# Nanobody substitutions against a PVC group cyclase

The target is a cyclase from the PVC group, possibly a single domain of it.

Target sequence: MPHLLVHHKVKDFPTWKAGYDDHKHARDAAGLKELHLLQGAEDPNDVVLLFAAEDLGKMREFLGSDDLKDTMARLGVVPPPLLVELA

Starting nanobody, numbered sequentially rather than by an antibody scheme: QVQLQESGGGLVQAGESLRLSCAASGGTSSLLLMGWFRQAPGKEREFVASIQLGFDVPYAMDFVKGRFTISRDNSKNTLYLQMNSLKPEDTAVYYCAAIDRSHIGTAPYKFDYWGQGTQVTVSS

All structures and binding effects described here were predicted by computation, not measured in a laboratory.

## 1. P108N

The CDR3 substitution P108N gave a predicted loss relative to the starting design, which remained the parent. The proline had only grazed the target's D46, and the asparagine only grazed the target's H7, so the contacts explain little. Proline restricts the backbone, and removing it may have loosened the loop.

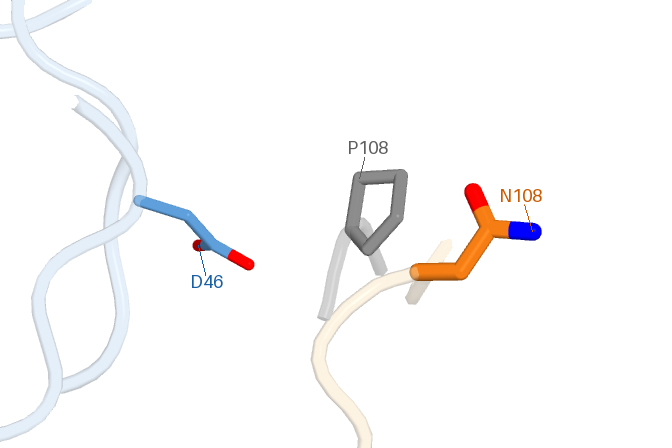
P108N near the target's D46, with the old side chain gray, the new one orange and target residues blue. The close-ups each come from a single predicted structure, whose polar contacts are dashed; the text counts only contacts that most of the models share.

## 2. L32E and Y109L

Combining L32E in CDR1 with Y109L in CDR3 was predicted to impair binding severely, and the pair was dropped. In the parent, L32 lay against the target's L82 and V84, while Y109 rested on the target's H7 and hydrogen-bonded to the backbone of P80. The variant could not be placed reliably on the target. Glutamate is a poor match for nonpolar side chains, and leucine lacks tyrosine's hydroxyl, so either could have contributed.

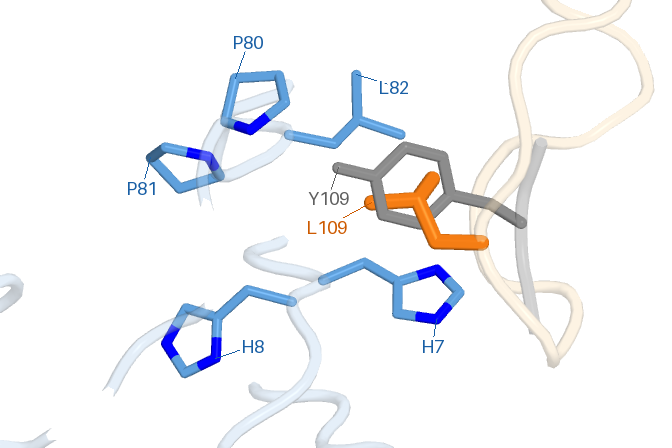
Y109L with the target's H7, H8, P80, P81 and L82.

## 3. Q52N and F55L

Two CDR2 substitutions, Q52N and F55L, together produced a predicted gain, and the variant became the parent. Like the glutamine before it, N52 touched the target's L83 and hydrogen-bonded to the backbones of P81 and L83. L55 kept the phenylalanine's contacts with the target's L63, L83 and E85 but not with R60. The binder's T106 also lost its backbone hydrogen bond to the target's H7.

The contacts alone do not explain the gain. Smaller side chains may have seated CDR2 more comfortably, but neither substitution can be credited separately.

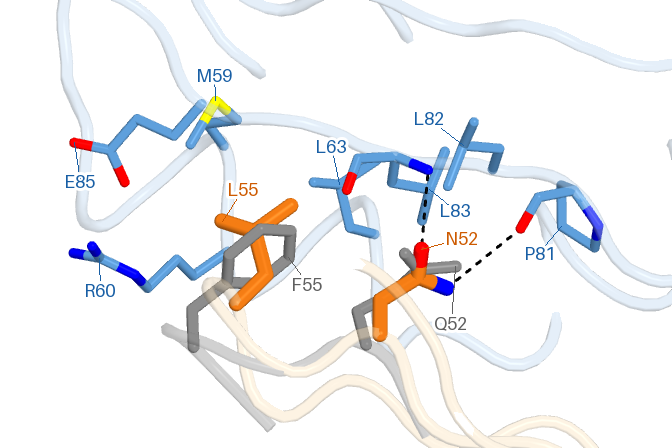
Q52N and F55L among the target's R60, L63, P81, L83 and E85.

## 4. L33N

With L33N in CDR1, the nanobody was less likely to bind, by the model, and the parent was kept. Leucine had covered the target's P80 and L82, whereas asparagine merely brushed P81 and L82. The binder's N52 also lost its hydrogen bond to the target's P81 backbone. A polar amide was probably a poor replacement for a hydrocarbon side chain on this nonpolar patch.

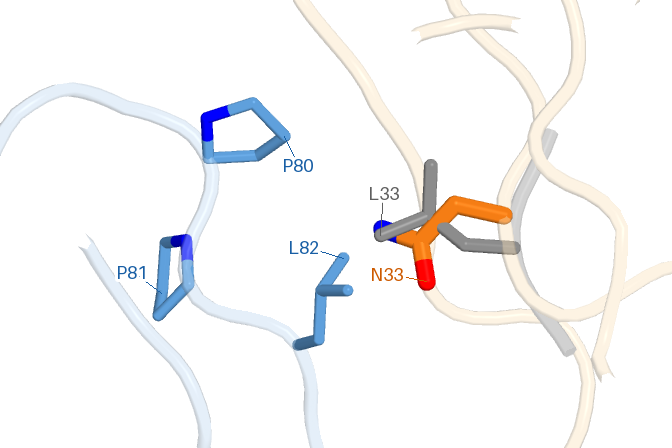
L33N beside the target's P80, P81 and L82.

## 5. L32F and Y59W

L32F in CDR1 and Y59W in CDR2 brought a large predicted loss and were not retained. F32 added the target's L83 to the leucine's contacts with L82 and V84. W59 still met the target's K69 and P81 but exchanged P79 for M72. Elsewhere, the binder's I104 reached the target's V84, while L33 left P80 and N52 lost its bond to the P81 backbone.

The larger rings found new partners but may have disturbed the fit around the target's run of prolines, P79 to P81.

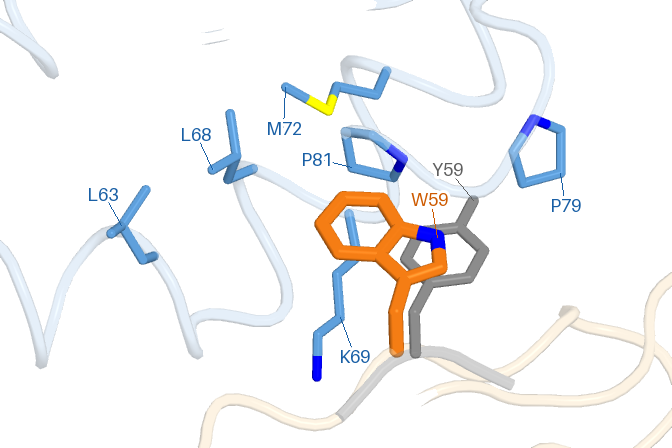
Y59W with the target's K69, M72, P79 and P81.

## 6. N52T and L55F

The predicted effect of N52T and L55F, both in CDR2, was strongly negative, so the parent stood. No dependable binding arrangement emerged to compare with N52's hydrogen bonds to the target's backbone or L55's contacts with L63, L83 and E85. Phenylalanine had been accommodated at position 55 in the starting design, which casts some suspicion on the short, branched threonine, although it was not tested alone.

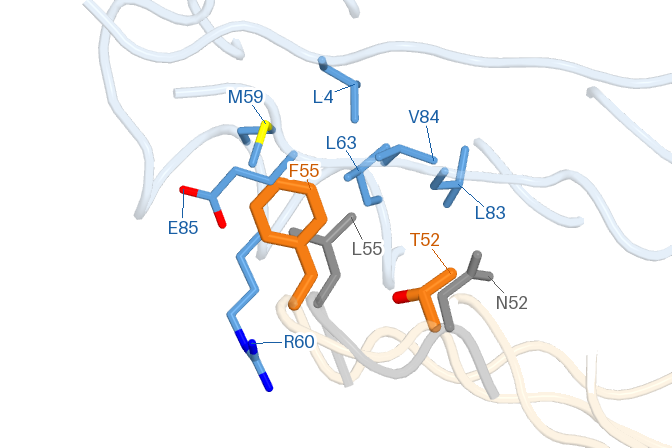
N52T and L55F near the target's R60, L63, L83 and E85.

## 7. G54Q and V57I

G54Q and V57I in CDR2 were predicted to boost binding, and both passed into the new parent. Glycine had made no stable contact, but Q54 lay along the target's E85 and hydrogen-bonded to its backbone. I57 kept the valine's contact with the target's helical L63 and gave up L83. The binder's I104 gained the target's V84, while L33 lost L82, and N52 lost its bond to P81 and its packing against L83.

An amide suits the exposed backbone of a strand, so the new bond plausibly helped, though this trial did not separate it from V57I.

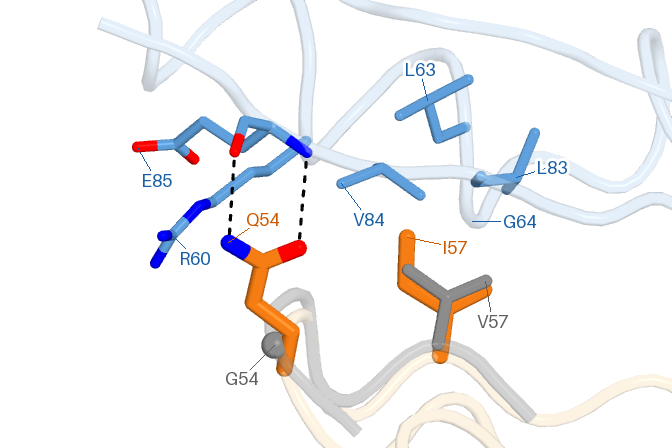
G54Q and V57I with the target's R60, L63, L83, V84 and E85.

## 8. G105L

G105L in CDR3 was predicted to improve binding, and the variant became the parent. Glycine had scarcely reached the target's H7, whereas leucine settled against L5 and V48, both strand residues. The binder's neighboring I104 also gained contact with L5 and a backbone hydrogen bond to H7. A salt bridge between the binder's framework K65 and the target's D70 disappeared.

This single substitution probably helped by covering nonpolar surface that glycine could not, and perhaps by steadying the loop.

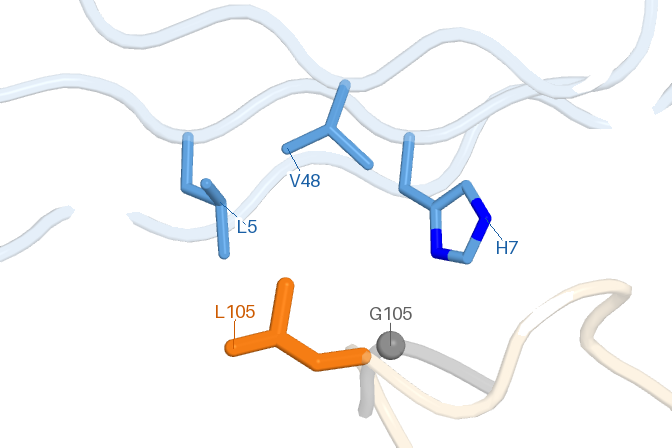
G105L with the target's L5, H7 and V48.

## 9. Q54P

Q54P in CDR2 led to a large predicted loss and was discarded. Proline kept neither the glutamine's packing against the target's E85 nor its hydrogen bond to that backbone. The binder's L55 lost the target's L83, and Y109 lost L82. L33 and N52 recovered the contacts they had given up in trial 7, but these did not compensate. Proline cannot donate a hydrogen bond, and its rigid ring may also have distorted CDR2.

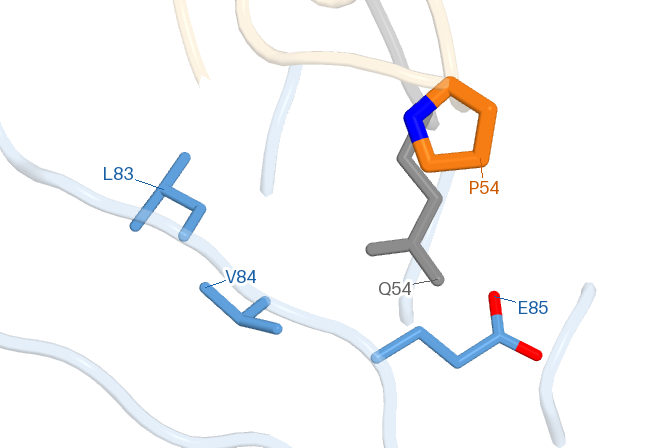
Q54P beside the target's L83, V84 and E85.

## 10. Q54G and Y109D

Q54G in CDR2, paired with Y109D in CDR3, was predicted to diminish binding, leaving the parent in place. G54 lost the hold on the target's E85 and only skimmed R60. Y109 had contacted the target's H7, P80 and L82 and bonded to the P80 backbone, but aspartate made only glancing contact with K9 and V78 to P80. The binder's S50 left the target's P80 and L105 left L5, although L33 and N52 again recovered their earlier contacts.

Both the missing amide and a charge beside nonpolar residues could have been costly.

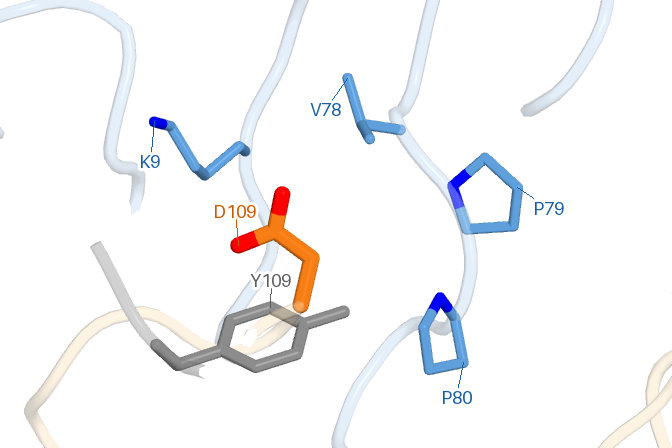
Y109D near the target's K9, V78, P79 and P80, with the old binder laid onto the new pose.

## 11. L55T

For L55T in CDR2, the predicted effect was negative, and leucine was retained. In this parent L55 rested on the target's L83, whereas threonine met E85 instead. The binder's I57 picked up the target's R60, but L33 and S50 both lost P80. The smaller, more polar side chain probably covered L83 less well and let the surrounding interface shift.

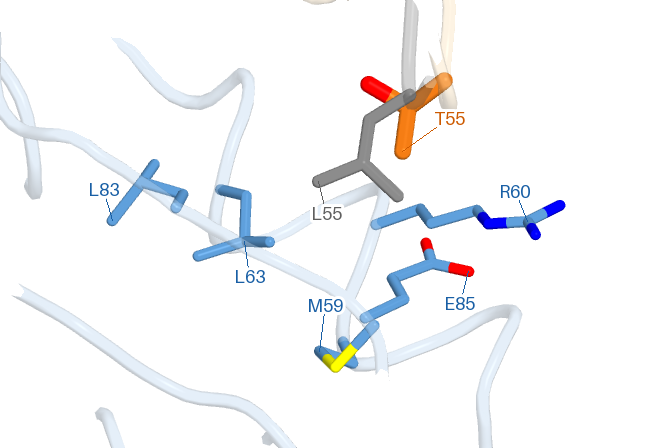
L55T with the target's R60, L63, L83 and E85.

## 12. N52Q and Q54G

N52Q and Q54G in CDR2 made the nanobody much less likely to bind, by the model, and were rejected. N52 had hydrogen-bonded to the target's L83 backbone. Q52 kept that bond, added one to the P81 backbone and lay against L82 and L83. The binder's L33 gained the target's L82, and A107 gained D46. G54, however, had no lasting contact with the target.

The added contacts did not rescue the design. Losing the bond to E85 may have mattered more, or the longer glutamine may have fitted poorly at position 52.

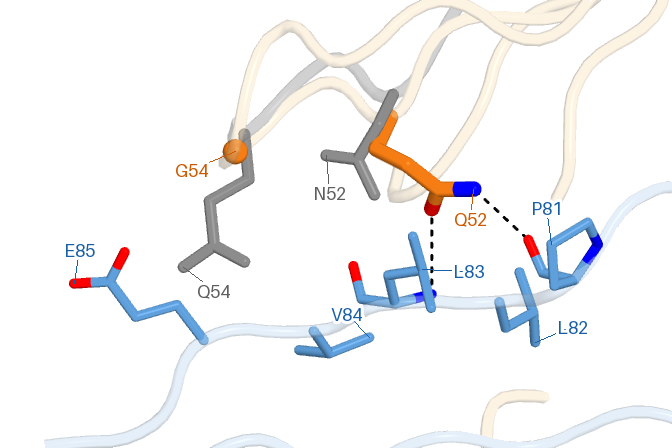
N52Q and Q54G along the target's P81 to E85.

## 13. Q54H

A predicted loss followed Q54H in CDR2, so the parent was unchanged. Histidine gave up the glutamine's interactions with the target's E85 and only brushed R60. The binder's P108 gained the target's H7, H8 and L82, while S50 lost P80, L105 lost L5 and Y109 lost H7.

Histidine can form hydrogen bonds, but its ring apparently could not reproduce the flexible amide's geometry. Every replacement for Q54 lost the E85 bond and was predicted to impair binding, which suggests that this bond mattered.

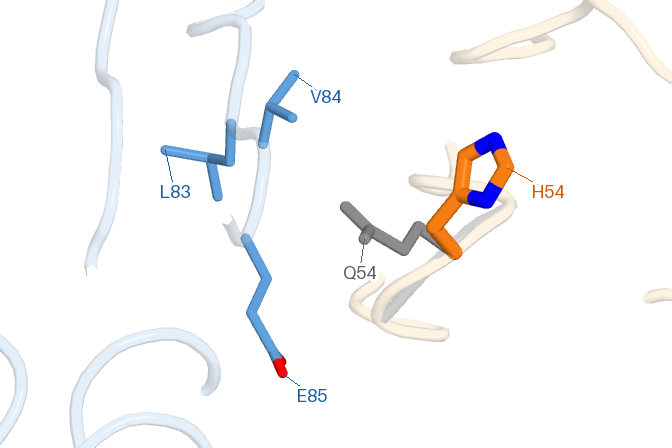
Q54H next to the target's L83, V84 and E85.

## 14. L33V and Y109T

L33V in CDR1 with Y109T in CDR3 left predicted binding essentially unchanged, and the parent was kept. L33 had rested on the target's P80, whereas valine only grazed L82. T109 met the target's V78 in place of the tyrosine's contacts with H7, P80 and L82, including its hydrogen bond. The binder's S50 lost the target's P80 and L105 lost L5, but P108 came against H7, H8 and K9.

The rearranged CDR3 may have offset the losses. Tyrosine at position 109 was therefore not indispensable in the model.

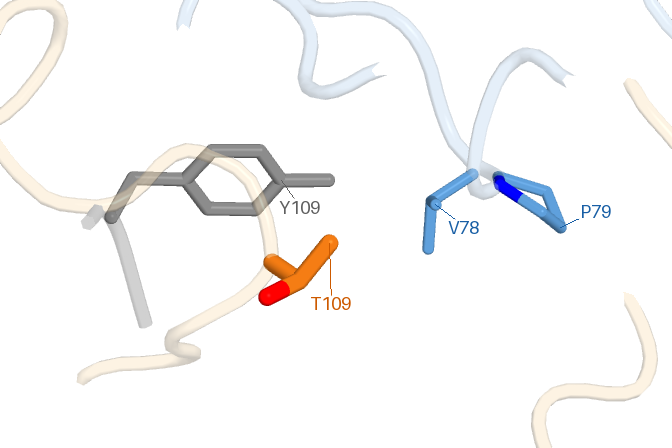
Y109T beside the target's V78 and P79, with the old binder laid onto the new pose.

## 15. N52F and L55D

N52F and L55D in CDR2 were predicted to diminish binding sharply and were not carried forward. The model found no convincing placement for this variant. In the parent, both positions engaged the target's L83, N52 through its backbone and L55 through packing. A phenylalanine side chain cannot supply that hydrogen bond, and aspartate would bring a negative charge beside L83 and near the acidic E85. Either could account for the loss.

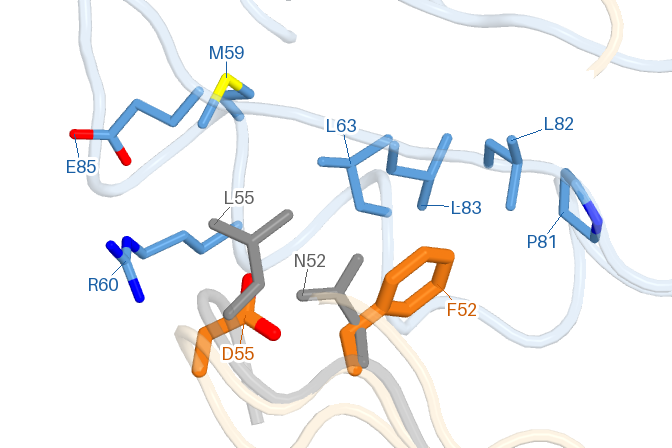
N52F and L55D near the target's R60, L63, L83 and E85, with the variant laid onto the earlier design's pose.

## 16. N52S and I104P

N52S in CDR2 and I104P in CDR3 were predicted to impair binding, and the parent stayed. Serine lost the asparagine's hydrogen bond and made only faint contact with the target's L83. I104 had lain against the target's L5 and V84 and bonded through its backbone to H7, but proline held no stable contact. The binder's L32 also lost V84. Serine may have been too short, and proline lacks a backbone NH and may have reshaped the loop.

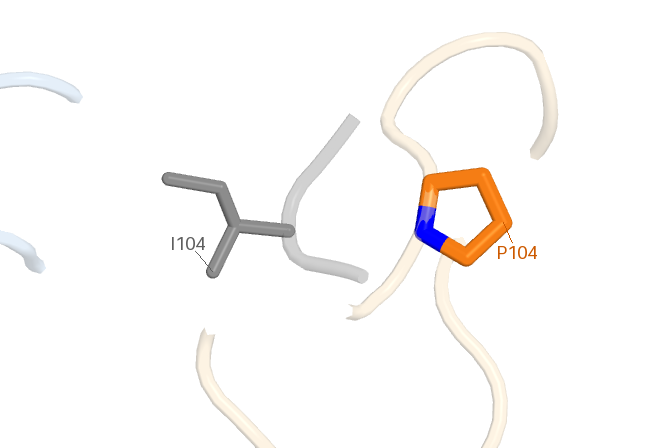
I104P, with the old binder laid onto the new pose and no target residue close enough to be drawn.

## 17. I57T and L105F

I57T in CDR2 together with L105F in CDR3 gave a predicted loss, and neither was adopted. Isoleucine had pressed against the target's L63, whereas threonine only skimmed L63 and G64. F105 kept the leucine's contact with the target's L5 but lost V48. Added polarity at position 57 and a flat ring at position 105 may each have weakened the nonpolar fit.

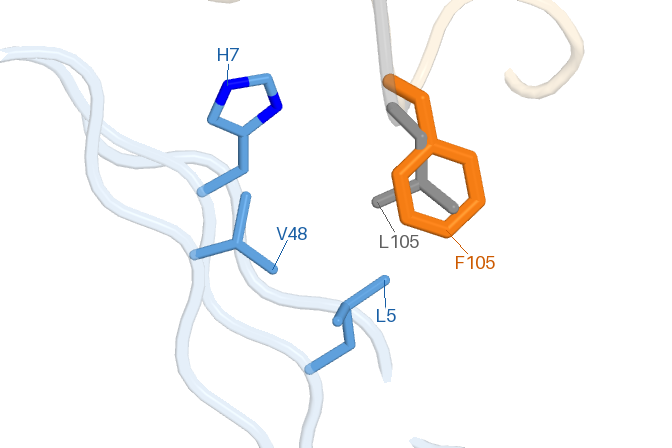
L105F with the target's L5, H7 and V48.

## The resulting design

The best design overall came from trial 8 and carried Q52N, G54Q, F55L, V57I and G105L. It showed a large predicted gain over the start, with a confidently modelled interface.

Final sequence: QVQLQESGGGLVQAGESLRLSCAASGGTSSLLLMGWFRQAPGKEREFVASINLQLDIPYAMDFVKGRFTISRDNSKNTLYLQMNSLKPEDTAVYYCAAIDRSHILTAPYKFDYWGQGTQVTVSS

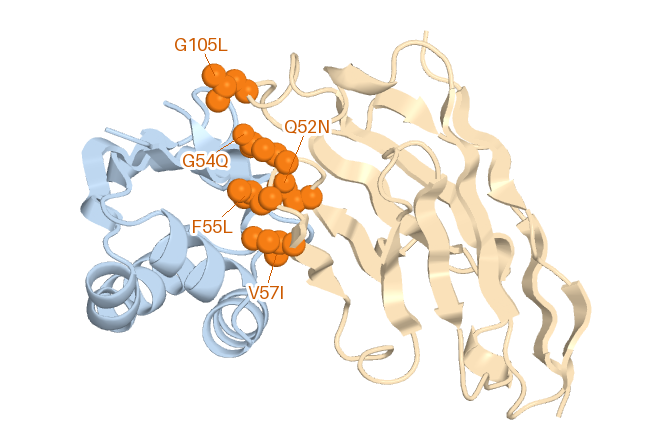
The whole final complex, with the target pale blue, the binder pale orange and the side chains that differ from the start as orange spheres.

## What the predictions favor against this target

The predictions favored amide side chains that hydrogen-bond to the target's strand backbone, with the binder's N52 reaching L83 and Q54 reaching E85. The evidence was clearest at position 54, since position 52 was never changed alone.

Around these bonds, they favored medium-sized aliphatic side chains: the binder's L55 against the target's L83, I57 against L63, L32 against V84, I104 against L5 and V84, and L105 against L5 and V48. Single substitutions supported leucine at positions 55 and 105.

The target's P79 to P81 were covered by the binder's L33, F47, S50, Y59, M61, Y109 and F111, a largely nonpolar and aromatic set. Several of these were never varied, and valine at 33 with threonine at 109 was tolerated.

The predictions argued against replacing Q54 or P108, and against asparagine at 33 or threonine at 55. Paired substitutions also cautioned, less directly, against acidic residues at 32, 55 and 109, larger rings at 32, 52, 59 and 105, and proline at 104. Extra contacts were not enough when they came at the expense of the E85 backbone bond or the nonpolar fit.